# Designing a minibinder for Fas apoptotic inhibitory molecule 1

Our target was Fas apoptotic inhibitory molecule 1, from Gobiidae.

Target sequence: MRRIRSVCAVWEVSLSDAVYKVEFEHGTTTGKRVVYVNGQEVLRRDWMFRLVGSESFPLGLTGTKAVIQIQALEGFSYEYSLLVNGLTLQKFTQNRSRTTQTWFLVLDQVQYRMVFEKDTLDVWCNGQKMLSNSEFVEDGSQTRFVIGEHEIVLKAFTEQQQQKGRRGITYCLLVDGAVICS

Starting binder sequence: ELFKILSVQISKGIDEDGNEYPVFDFKVEFSEKDIPRNELIRRAYDQVEYFLRLQYPGEKIEIRVR

Co-folded model of the target and the binder:
Amino acid sequence: MRRIRSVCAVWEVSLSDAVYKVEFEHGTTTGKRVVYVNGQEVLRRDWMFRLVGSESFPLGLTGTKAVIQIQALEGFSYEYSLLVNGLTLQKFTQNRSRTTQTWFLVLDQVQYRMVFEKDTLDVWCNGQKMLSNSEFVEDGSQTRFVIGEHEIVLKAFTEQQQQKGRRGITYCLLVDGAVICS
Amino acid sequence: ELFKILSVQISKGIDEDGNEYPVFDFKVEFSEKDIPRNELIRRAYDQVEYFLRLQYPGEKIEIRVR
Repeated sequence: MRRIRSVCAVWEVSLSDAVYKVEFEHGTTTGKRVVYVNGQEVLRRDWMFRLVGSESFPLGLTGTKAVIQIQALEGFSYEYSLLVNGLTLQKFTQNRSRTTQTWFLVLDQVQYRMVFEKDTLDVWCNGQKMLSNSEFVEDGSQTRFVIGEHEIVLKAFTEQQQQKGRRGITYCLLVDGAVICS
Repeated sequence: ELFKILSVQISKGIDEDGNEYPVFDFKVEFSEKDIPRNELIRRAYDQVEYFLRLQYPGEKIEIRVR
């Protein structure tokens, strides 16, 4: 039997292990607070004396802390915001887009979300942190790992950006020696 | 192959104004045997720094290679 939900805020948080949909329910007379993550209830308070404040909970598998903030507005309404590791969701997302690279690929009819963490050189595939080997070479870095029977090489190049007069890193993924465009 | 990465640890530093910044600790392995280790470390530091500065442009970071 499906519960009637009064969701007042929804956020999406992309982490290396998965994408999380965070939903918040707030009872403006009872102080009720319910948090759902990917449809699963992770926190419930059926009654709260205080109608404002915050709720903290862990999110995902990478040690991330989420905090929902409840602030009163004029006109007896409320504003809801999400902090992720102490940052606004916008700033957290901006930082992750700069420090991670994501590929979506299909291998042997299985879909993969592959996330590369540019600073630690860690690789995540479908929520699993892969066993990988990384090395620096003359024109950048290479990170090697396997998915099933497929050998994956992630190359980070600095030379191409210098030729165009921009400073940056070009990321290239090879599957069994063949380049995958992204 | 210039050098392998054995591990990367990220911690927090605090500047004189109380602002946090990332500290990267790279443990590395060299296969080269004809160059002193302190020179190899200096070369690795320069490459790691170049790589990280592209990801953290204009931001304070600290880099350690050992």

Every structure and every effect on binding described here came from computation, not from an experiment.

## The paired strands

Let's begin with I5V, in the binder's first strand. Its predicted affinity was far higher than that of the starting design. Ile5 had made a backbone hydrogen bond with the target's Ser134 and rested against Ser134 and Phe136. Valine kept all that and also met the target's Leu121, while the binder's Phe26 and Phe51 reached target Phe136 and Ser141, respectively. One carbon fewer probably let the surfaces settle closer. This candidate became the current lead.

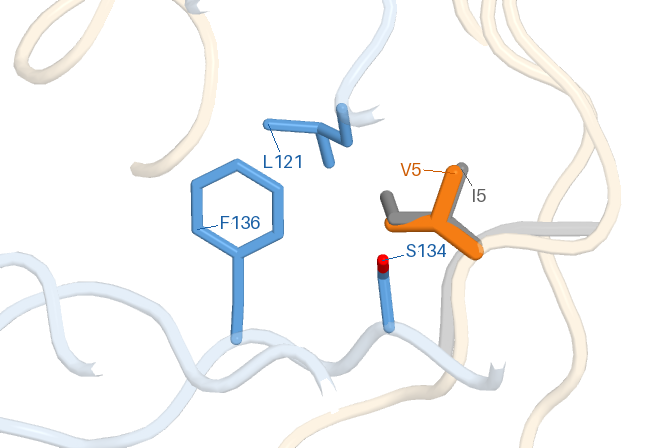
I5V, with the old side chain in gray, the new one in orange, and target Leu121, Ser134 and Phe136 in blue. Each close-up shows one of several predicted models, with close polar atoms joined by dashes; the text goes by what most predictions agree on, which may be fewer bonds.

With V5T included, the binder was expected to fall far behind the current lead. Threonine preserved the backbone bond but lost touch with the target's Phe136, and the binder's Phe51 came away from target Leu121 and Ser141. Threonine has nearly valine's shape, so the likely trouble was a hydroxyl in a greasy spot. Val5 stayed.

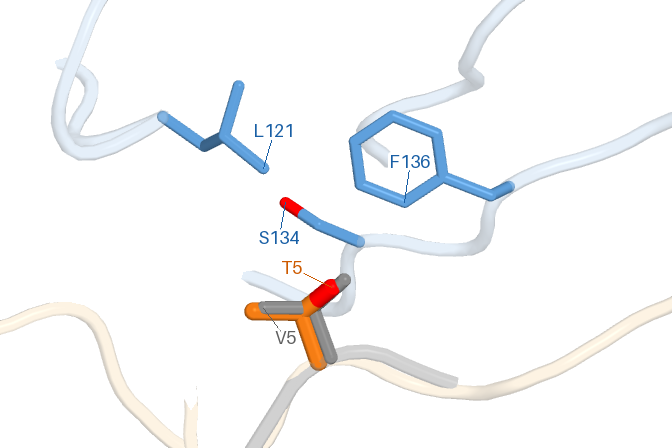
V5T beside target Leu121, Ser134 and Phe136.

## The end of the helix

When Q55W was made, at the end of the binder's helix, predicted binding dropped sharply below the current lead's. Gln55 had hydrogen-bonded to the backbone of the target's Lys118. Tryptophan traded that for bonds to target Arg98 and Tyr171 and broader packing. But the binder's Phe26 lost target Phe136, and its Phe51 lost target Leu121 and Ser141. The bulky ring may have levered the central surfaces apart, and it was dropped.

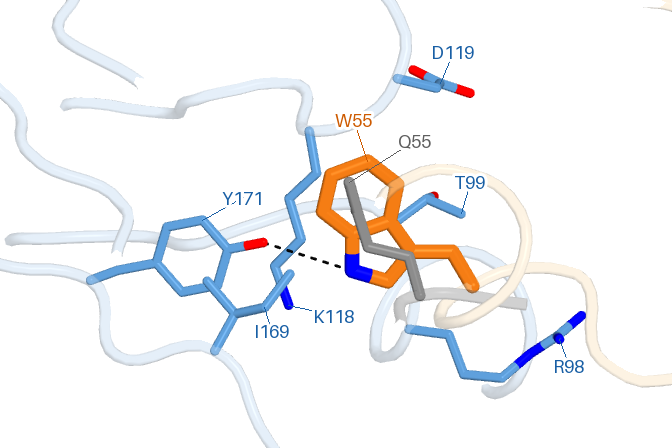
Q55W among target Arg98, Lys118, Asp119, Ile169 and Tyr171.

## The amino terminus and first strand

Against the current lead, F3A was predicted to give a much poorer binder. The binder's Phe3, in the first strand, had both paired its backbone with the target's Phe136 and leaned on that residue. Alanine kept only the hydrogen bonding, which suggested that backbone pairing could not make up for the missing ring.

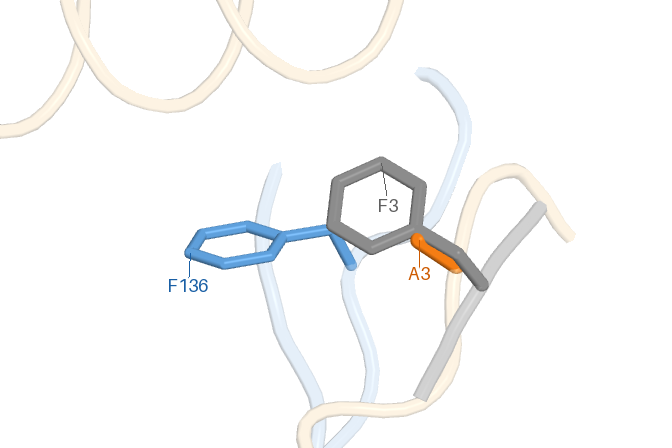
F3A next to target Phe136.

Variant L2R, in the binder's opening loop, had higher predicted affinity than the current lead. Leu2 had touched the target's Phe136 and Val137, with a backbone bond to the former. Arginine let go of Phe136, kept Val137 and formed a salt bridge with target Glu135. The binder's Glu1 also no longer sat near that glutamate. Exchanging repulsion for attraction plausibly explained the gain, and Arg2 joined Val5 in the current lead.

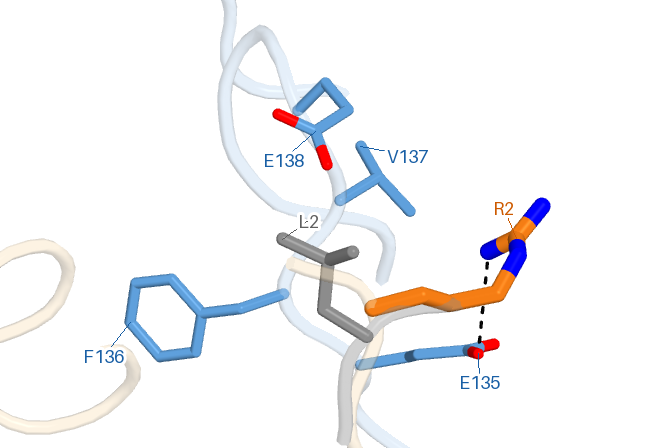
L2R alongside target Glu135, Phe136, Val137 and Glu138.

As long as it carried F3Q, the binder was expected to trail the current lead badly. The modelling found no reliable placement on the target, so I can't give you new contacts. Presumably a flexible, polar amide was a poor substitute for the ring that had lain against the target's Phe136.

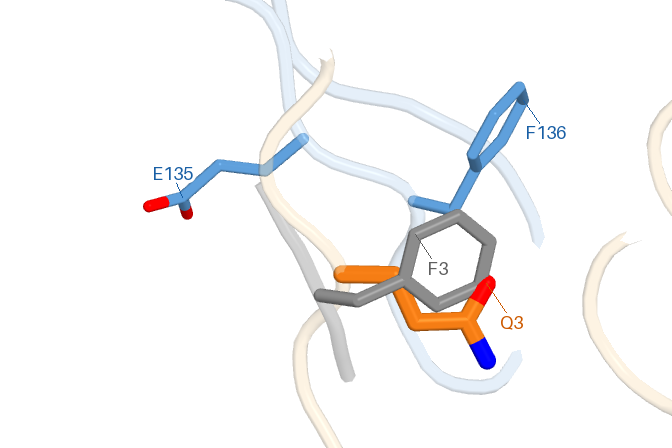
F3Q with target Glu135 and Phe136.

If you made V8Y, farther along the strand, computed binding fell far below the current lead's. Val8 had nestled against the target's Thr120, whereas this candidate had no dependable bound arrangement. Tyrosine may simply have been too large, though there were no contacts to confirm that.

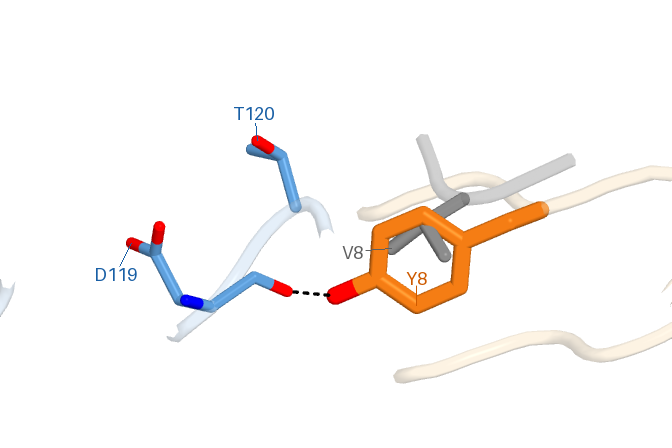
V8Y with target Asp119 and Thr120.

Compared with the current lead, E1D was predicted to leave binding about the same. The binder's first residue only grazed target Phe136, Val137 and Glu138, before and after. Shortening so loosely engaged a side chain, with its charge intact, apparently mattered little. Glu1 stayed.

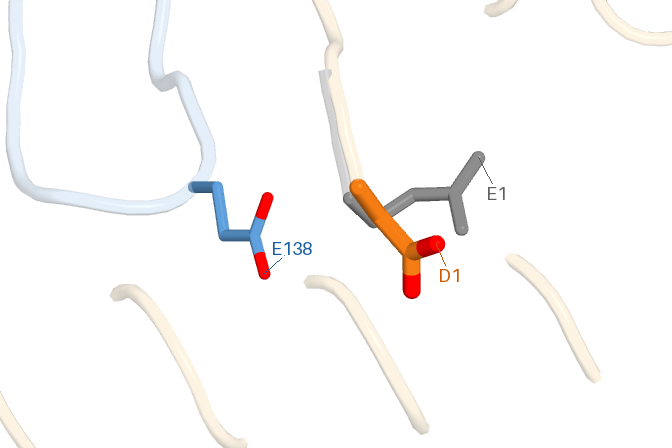
E1D near target Glu138.

Variant F3Y showed far lower predicted affinity than the current lead. Like phenylalanine, tyrosine paired with and lay against the target's Phe136. Elsewhere, the binder's Gln47 gained contact with that residue and its Gln55 bonded to the backbone of target Asp119, while its Phe51 lost target Leu121. Perhaps the hydroxyl was hard to accommodate, but these shifts did not clearly explain so large a drop.

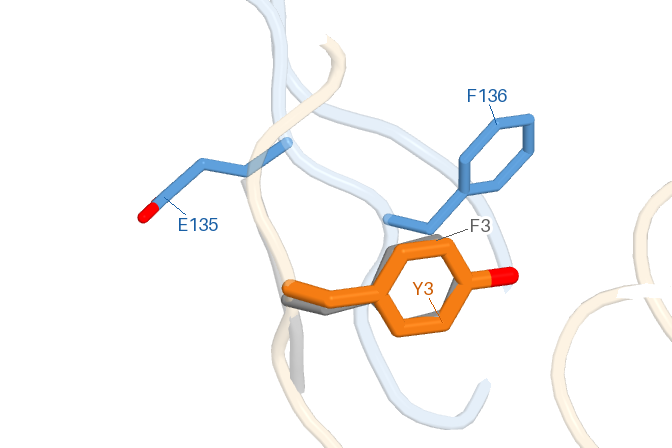
F3Y beside target Glu135 and Phe136.

With F3L in place, the binder was predicted to underperform the current lead by a wide margin. Leucine also retained the backbone bond and packing at the target's Phe136. However, the binder's Phe51 again lost target Leu121, and its Arg2 came near the similarly charged target Arg144. Being hydrophobic was evidently not enough. The site seemed to prefer a flat, unsubstituted ring, and Phe3 remained.

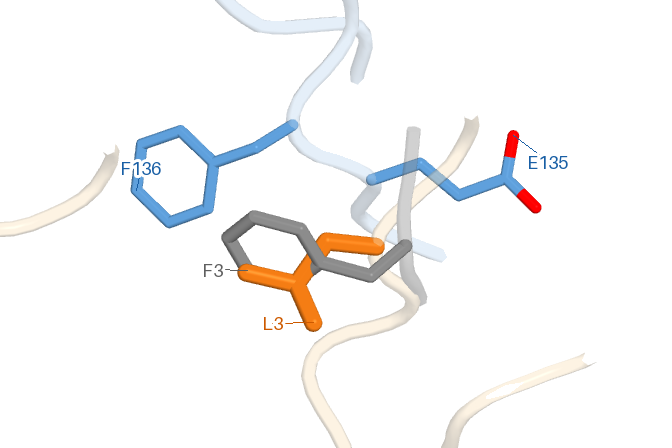
F3L beside target Glu135 and Phe136.

## Where helix and strand meet the target's loops

When L54S was made in the helix, predicted binding stayed roughly level with the current lead's. Leu54 had touched the target's Arg167, Gly168 and Ile169. Serine reached only Ile169, while the binder's Phe51 picked up target Ala156. Either those loop contacts were worth little or the new packing offset their loss. The edit was not kept.

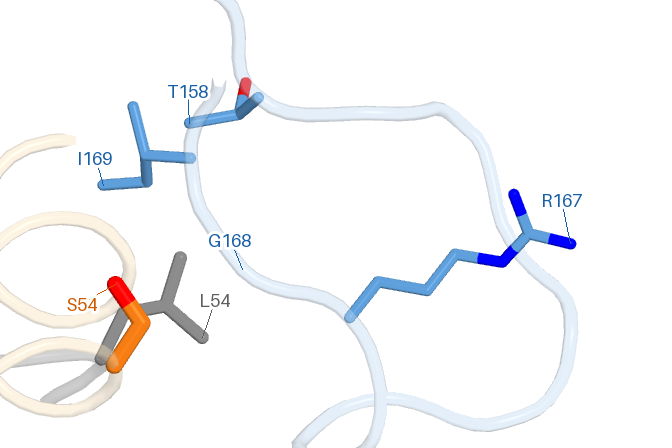
L54S among target Thr158, Arg167, Gly168 and Ile169.

Against the current lead, V8T was predicted to make an essentially unchanged binder. Threonine still sat against the target's Thr120 and added a hydrogen bond to its backbone, while the binder's Val5 lost target Leu121. Recall tyrosine at this position: size appeared to matter more than polarity. Val8 was retained.

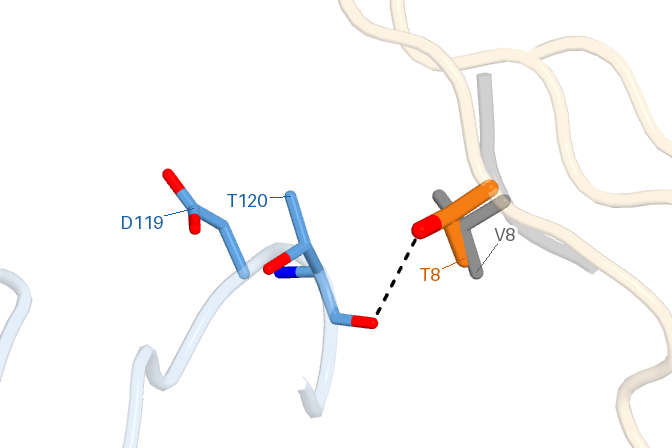
V8T near target Asp119 and Thr120.

## The face of the helix

Variant F51Y had higher computed affinity than the current lead. The binder's Phe51 had lain against target Leu121, Phe136 and Ile169. Tyrosine kept the latter two and added hydrogen bonds to target Tyr171 and the backbone of target Lys118. The binder's Tyr56 also gained packing with target Asp119, though its Arg2 lost packing with target Glu135 and drew near target Arg144.

Here a hydroxyl had polar partners within reach, which probably explained the benefit. Notice, too, that losing the Leu121 contact did not always mean a poorer prediction. Tyr51 was carried forward with Arg2 and Val5.

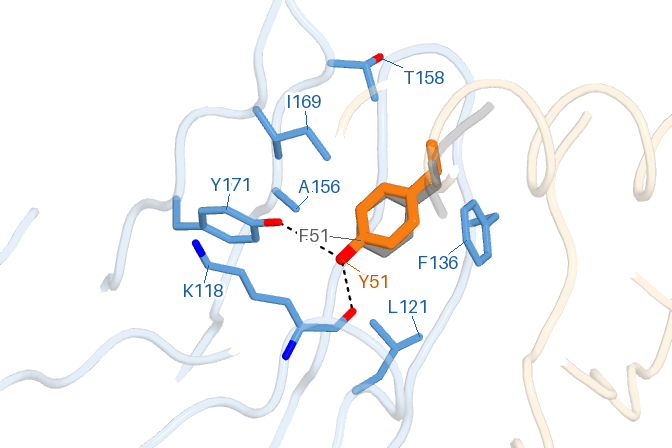
F51Y among target Lys118, Leu121, Phe136, Ile169 and Tyr171.

With V48N included, the binder was expected to fall well short of the current lead. Val48 had pressed on the target's Phe136 from the helix, and the asparagine candidate could not be placed with any certainty. Burying an amide against that ring was probably costly, so valine stayed.

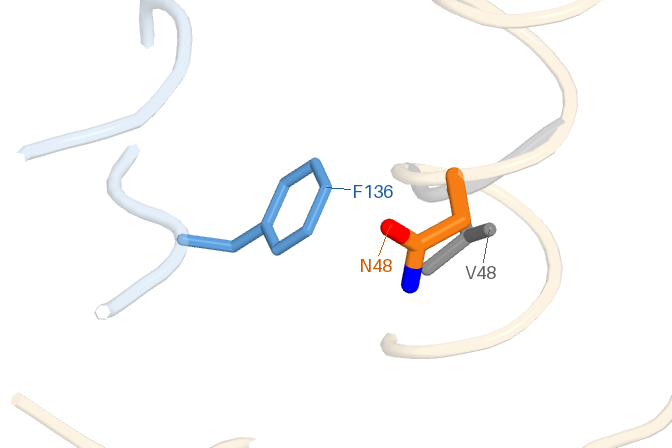
V48N, laid onto the earlier design's pose, with target Phe136.

## The tip of the chain

If you made E1V, predicted binding held about where the current lead had it. Glu1 had only brushed the target, and valine made a hydrogen bond to target Glu138 through its own backbone. Neither that bond nor the removal of a charge seemed to count for much, and the edit was left out.

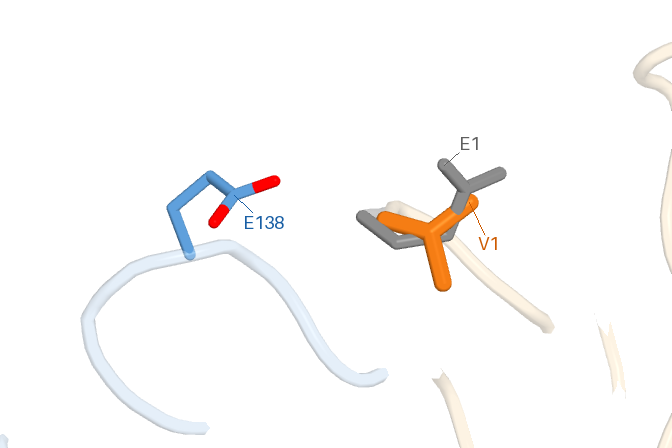
E1V near target Glu138.

## What this target wants

The best candidate overall carried L2R/I5V/F51Y. It was predicted to bind far better than the start, and its interface was modelled with confidence.

Final binder sequence: ERFKVLSVQISKGIDEDGNEYPVFDFKVEFSEKDIPRNELIRRAYDQVEYYLRLQYPGEKIEIRVR

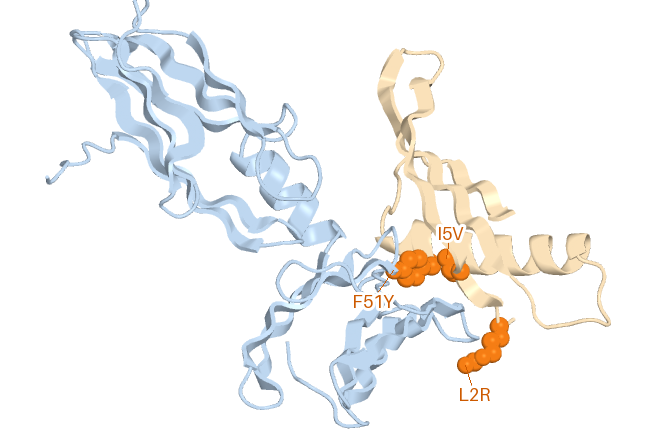
The final complex, with the target in pale blue, the binder in pale orange, and the side chains changed by L2R/I5V/F51Y as orange spheres.

So what did the predictions favor? First, a binder strand paired with the target's Ser134 and Phe136, and a snug hydrophobic cluster around Phe136. The binder supplied a plain aromatic ring at position 3 and compact valines at 5 and 48, with Phe26 alongside.

Second, they favored polar groups that had partners: arginine at binder position 2 for target Glu135, and tyrosine at 51 for target Tyr171 and the Lys118 backbone. The binder's Tyr56 and Glu59 also engaged target Asp119 and Arg98, though neither was varied. Binder positions 1 and 54 tolerated the edits tried, and position 8 accepted either valine or threonine.

Finally, the predictions argued against replacing the binder's Phe3, putting polar side chains at positions 5 or 48, or crowding large rings into positions 8 or 55.